# Mutating a nanobody against an apicomplexan TBC domain protein

Our target was a TBC domain containing protein from Apicomplexa: MFCLQDHFTFGQPGIQRSVMKLTDIVKRVDEPLYVHLSTQGVDFLQMSFRWMNCLLMREFPLRCIIRLWDTYIAEHAEGFSSFHVYVCAVFLVFWSQQLKQMNFQQLMIFIQNFPTADWTEQEMETLLAEA

The starting nanobody, numbered sequentially along its chain, was: QVQLVESGGGLVQAGGSLRLSCAASGSLSSFDTVGWYRQAPGKQRELVAVITRYGSTFYADSVEGRSTISSDNAKNTVYLQLSSLKPEDTAVYYCNAVYRDSGSILRQTSYWGQGTQVTVSS

Every structure and every effect on binding here came from computation, not from experiment.

1. The first candidate carried L106K in the binder's CDR3, where leucine rested against the target's V29. With this mutation, the complex was predicted to hold about as before. The lysine only grazed the target's E130, suggesting that the V29 contact mattered little. The starting design remained the parent sequence.

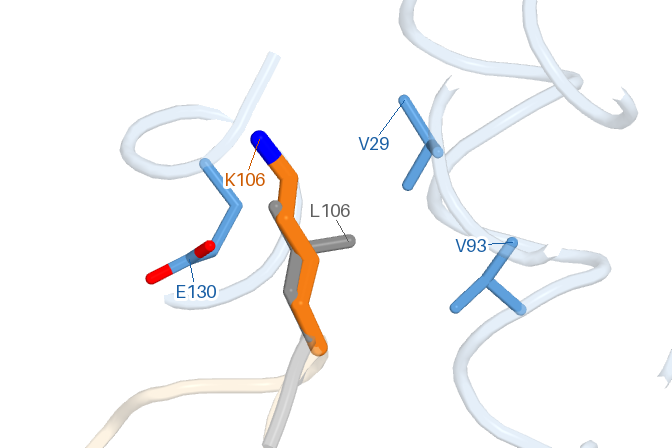
L106K is shown with the old side chain in gray, the new one in orange, and target residues V29, V93 and E130 in blue. In every panel, a dashed line is a polar contact in that particular model; the text follows the consensus of the predictions, so the two can differ.

2. Next came Y54R/L106I, replacing that same leucine and a CDR2 tyrosine that hydrogen-bonded to the target's E123. Against the parent sequence, this variant roughly tied on predicted affinity and was set aside. The arginine formed a salt bridge with target E123 and a hydrogen bond to T120, while the isoleucine touched target V29 and E130. Binder F58 lost contact with target P115, perhaps offsetting those gains.

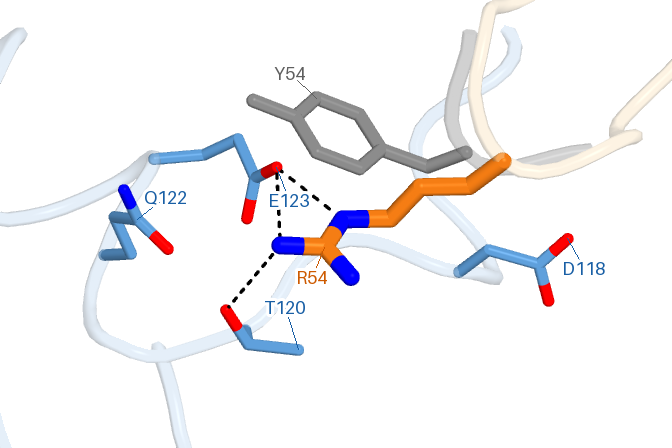
Y54R is shown with target residues D118, T120, Q122 and E123.

3. T33H/R100D changed a CDR1 threonine that hydrogen-bonded to target Q98 and a CDR3 arginine that lay against target F94. For predicted binding, the pair was very harmful and was dropped. The nanobody could no longer be placed reliably. Histidine may have crowded Q98, or aspartate may have suited the aromatic F94 poorly.

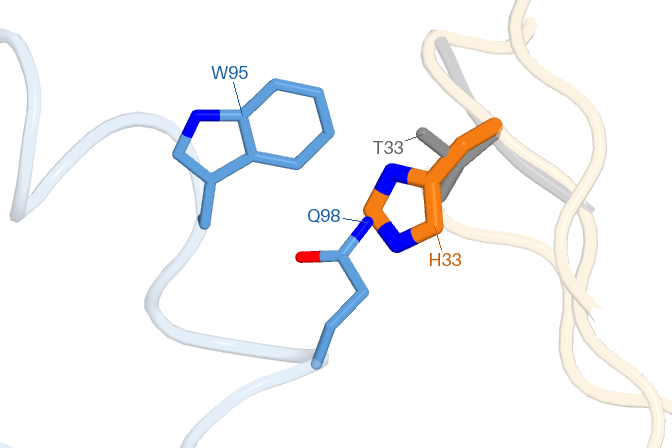
T33H is overlaid on the parent's pose, beside target W95 and Q98.

4. S56L replaced a CDR2 serine that sat against target P115 and hydrogen-bonded with D118, including its backbone. The mutation appeared detrimental to modelled binding, so serine stayed. No dependable pose emerged, but leucine is bulkier and has no hydroxyl to offer the target's backbone, which could explain the loss.

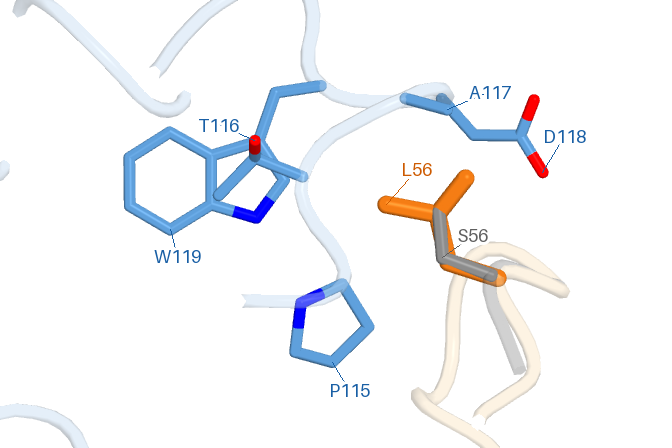
S56L is overlaid on the parent's pose, beside target P115 through W119.

5. Y54R/G103E revisited the tyrosine beside target E123 and changed a CDR3 glycine that had no lasting target contact. With these mutations, the nanobody was predicted to rank above the parent sequence, and it became the new parent. The arginine made a salt bridge to target E123 and a hydrogen bond to Q122, while the glutamate merely brushed target E130. Binder S110 also gained a hydrogen bond to target Q97. Y54R had only tied when paired with L106I, so neither mutation could be credited alone.

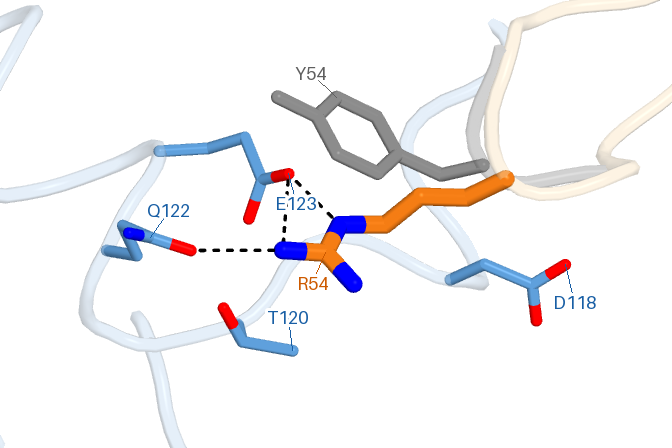
Y54R is seen among target residues D118, T120, Q122 and E123.

6. S104T added a methyl group to a CDR3 serine that hydrogen-bonded to target E130. The modelled complex stayed about as stable as before, and the parent sequence was retained. Threonine made the same bond, so either hydroxyl side chain seemed to serve.

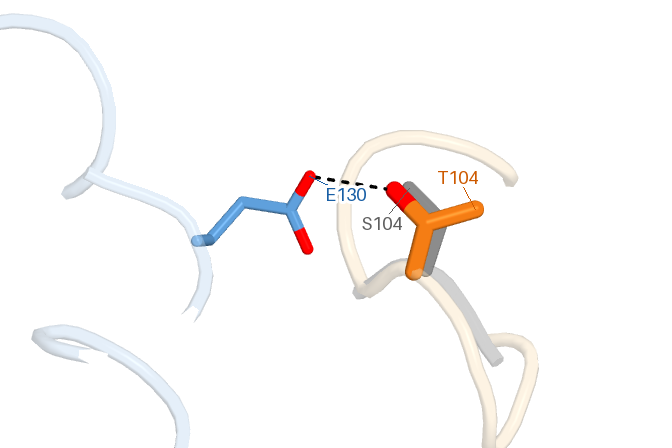
S104T is shown with target E130.

7. R100E/S104D altered that serine again, along with the arginine that lay on target F94 and hydrogen-bonded to its backbone. Against the parent sequence, this variant lost heavily on predicted affinity and was discarded. It gave no trustworthy pose. Aspartate plausibly repelled target E130, and glutamate may have been a poor partner for the F94 ring and backbone carbonyl, but the two effects could not be separated.

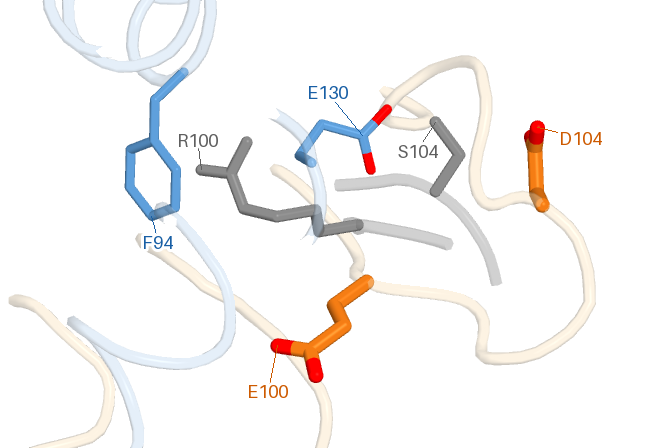
R100E/S104D is overlaid on the parent's pose, beside target F94 and E130.

8. S104G/I105L changed the serine bonded to target E130 and the neighboring isoleucine, which nestled among target F94, T126, L127 and E130. For predicted binding, the pair was harmful and was not kept. Glycine scarcely reached E130, and leucine touched target V90, F94 and E130 but left T126 and L127. The missing hydrogen bond, a looser loop or the shifted packing could each have been responsible.

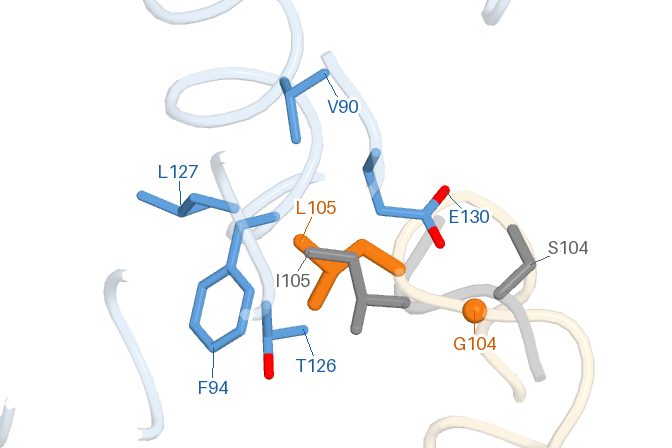
S104G/I105L is shown with target V90, F94, T126, L127 and E130.

9. Y99F removed the hydroxyl from a CDR3 tyrosine that made no persistent contact with the target. It appeared inconsequential for computed binding, and the parent sequence stood. Phenylalanine did not engage the target either, which probably explained the indifference.

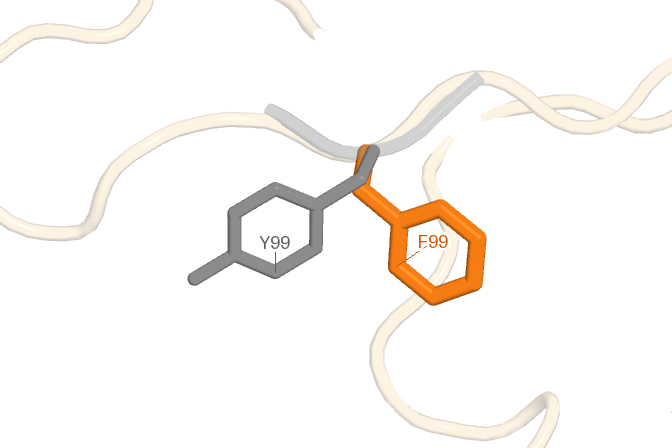
Y99F is shown with no target residue near enough to draw.

10. R100Y put an aromatic ring in place of the arginine that contacted target F94 and its backbone. With R100Y, the nanobody was predicted to rank above the parent sequence, and the mutation was carried forward. Tyrosine kept both the packing and the backbone hydrogen bond. Elsewhere, binder Y37 gained hydrogen bonds to target Q98 and binder V50 met target F110, although CDR3 lost contacts with target V90 and L127. A neutral ring may have matched F94 better and let the nanobody settle more favorably.

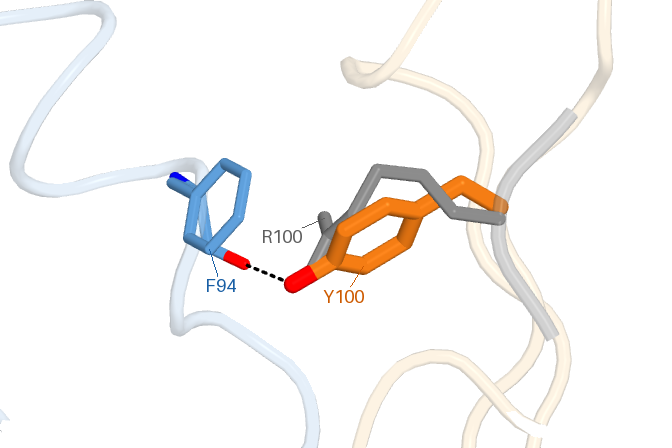
R100Y is shown with target F94.

11. R54A shortened the CDR2 arginine, which by then held a salt bridge to target E123 and hydrogen bonds to T120 and Q122. Owing to R54A, the modelled complex strengthened, and this candidate became the parent sequence. Alanine gave up those bonds and tucked against target D118 and W119. The contacts alone did not explain the gain; perhaps the polar bonds had not repaid the cost of immobilizing and desolvating a long, charged side chain.

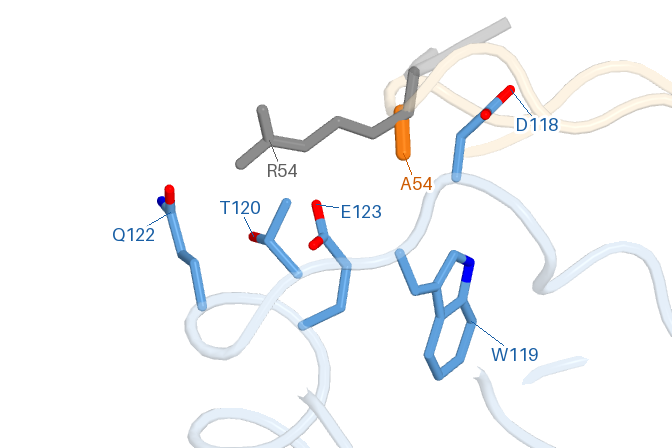
R54A is shown with target D118, W119, T120, Q122 and E123.

12. F58S/S110N replaced a CDR2 phenylalanine lying across target I109, F110, N113 and P115, and a CDR3 serine hydrogen-bonded to target Q97. Against the parent sequence, this variant lost badly on predicted affinity and was rejected. Its placement was uncertain. Taking a ring off a largely hydrophobic patch seemed the likelier cause, though the asparagine may have contributed.

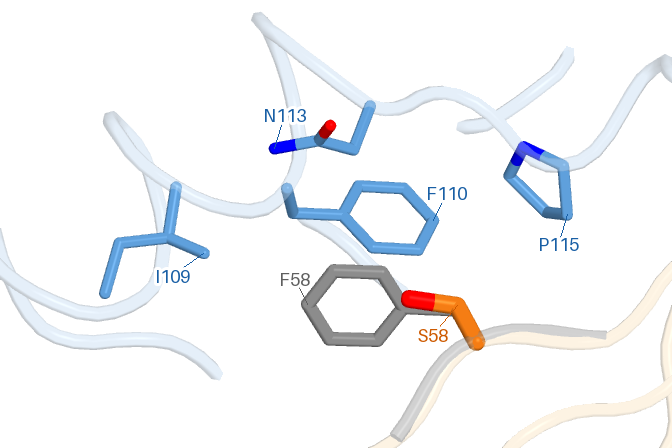
F58S is overlaid on the parent's pose, beside target I109, F110, N113 and P115.

13. S56K returned to the CDR2 serine, which now touched target P115 and T116 and hydrogen-bonded to the backbone of A117 and D118. For predicted binding, it was very harmful, and serine was kept. No reliable pose was found. Like leucine, lysine was probably too large to sit so close to this target loop.

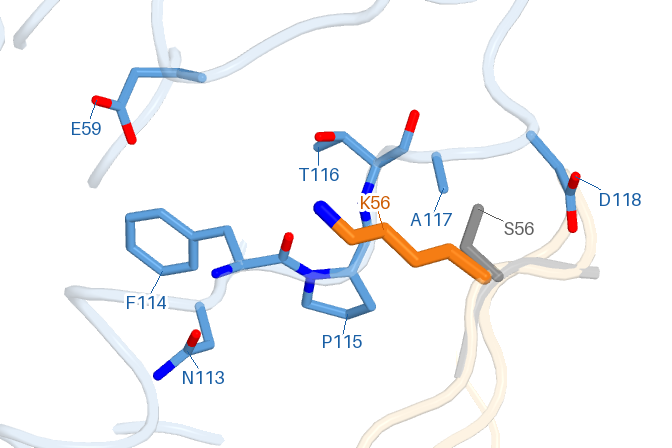
S56K is overlaid on the parent's pose, beside target E59 and N113 through D118.

14. G55P/Y100D changed a CDR2 glycine that lightly touched target D118 and the tyrosine resting on target F94. The pair appeared severely detrimental to modelled binding and went no further. The binding geometry was unresolved. Proline may have distorted CDR2, and aspartate removed the ring beside F94. Every candidate with an acid at binder position 100 had fared badly, though always alongside another mutation.

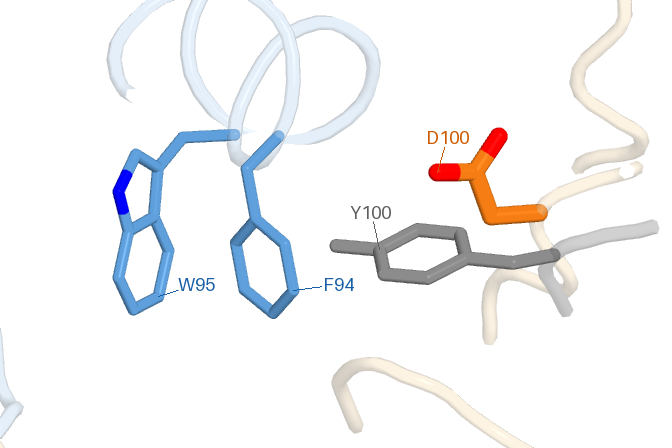
Y100D is overlaid on the parent's pose, beside target F94 and W95.

15. S56R put arginine in place of the serine bonded to the backbone of target A117 and D118. With S56R, the nanobody was predicted to rank far below the parent sequence, which stayed unchanged. There was no convincing pose. Although D118 is acidic, small size and backbone hydrogen bonding seemed to matter more here than opposite charge.

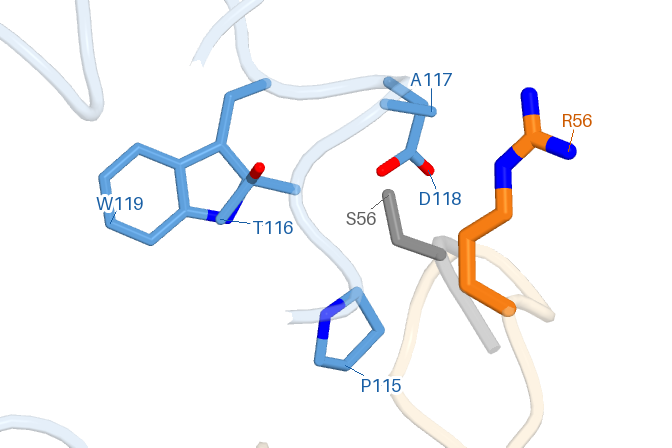
S56R is shown with target P115 through W119.

16. T33E replaced the CDR1 threonine that touched target F94 and hydrogen-bonded to Q98. Owing to T33E, the modelled complex weakened sharply, and the mutation was dropped. The new contacts could not be determined, but a longer, charged side chain probably fitted poorly beside F94.

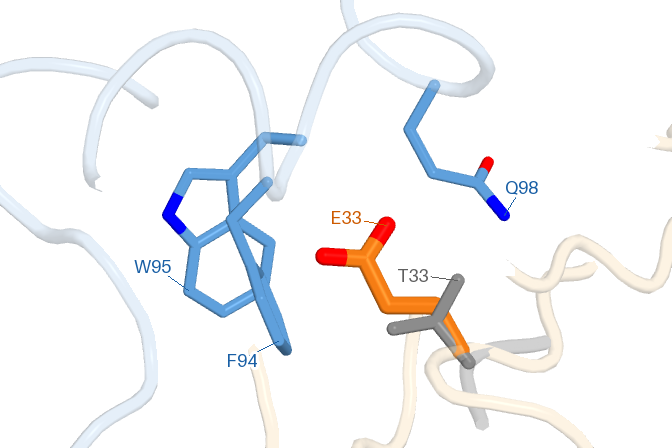
T33E is overlaid on the parent's pose, beside target F94, W95 and Q98.

The best design was candidate 11, which carried Y54A/R100Y/G103E relative to the start. It was predicted to bind far better than the starting nanobody, with moderate confidence in the modelled interface.

Its sequence was: QVQLVESGGGLVQAGGSLRLSCAASGSLSSFDTVGWYRQAPGKQRELVAVITRAGSTFYADSVEGRSTISSDNAKNTVYLQLSSLKPEDTAVYYCNAVYYDSESILRQTSYWGQGTQVTVSS

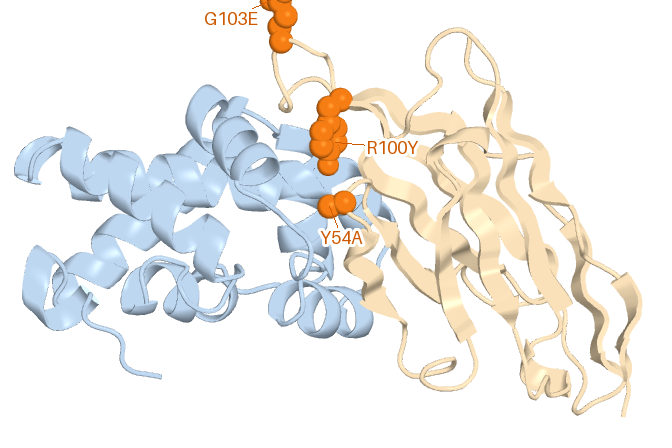
The final complex is shown with the target in pale blue, the binder in pale orange and the Y54A/R100Y/G103E side chains as orange spheres.

So what did this target want from a binder? The predictions favored aromatic rings on its hydrophobic patches, with binder Y100 against target F94 and binder F58 across target I109, F110 and P115. Near the target loop from P115 to W119 they favored small binder residues: alanine at 54, and at 56 a serine able to bond to the backbone.

They also favored keeping small hydroxyl side chains at binder positions 33 and 104, facing target Q98 and E130 respectively, together with isoleucine at 105. Binder Y37, Q108 and S110 supplied further hydrogen bonds along the target helix from V93 to Q98, though none was tested alone. Binder positions 99 and 106 seemed tolerant, and the contribution of binder E103 remained unclear.

The predictions disfavored long side chains at binder position 56 and glutamate at 33. On the less direct evidence of paired mutations, they also argued against acids at 100 or 104 and against removing the ring at 58.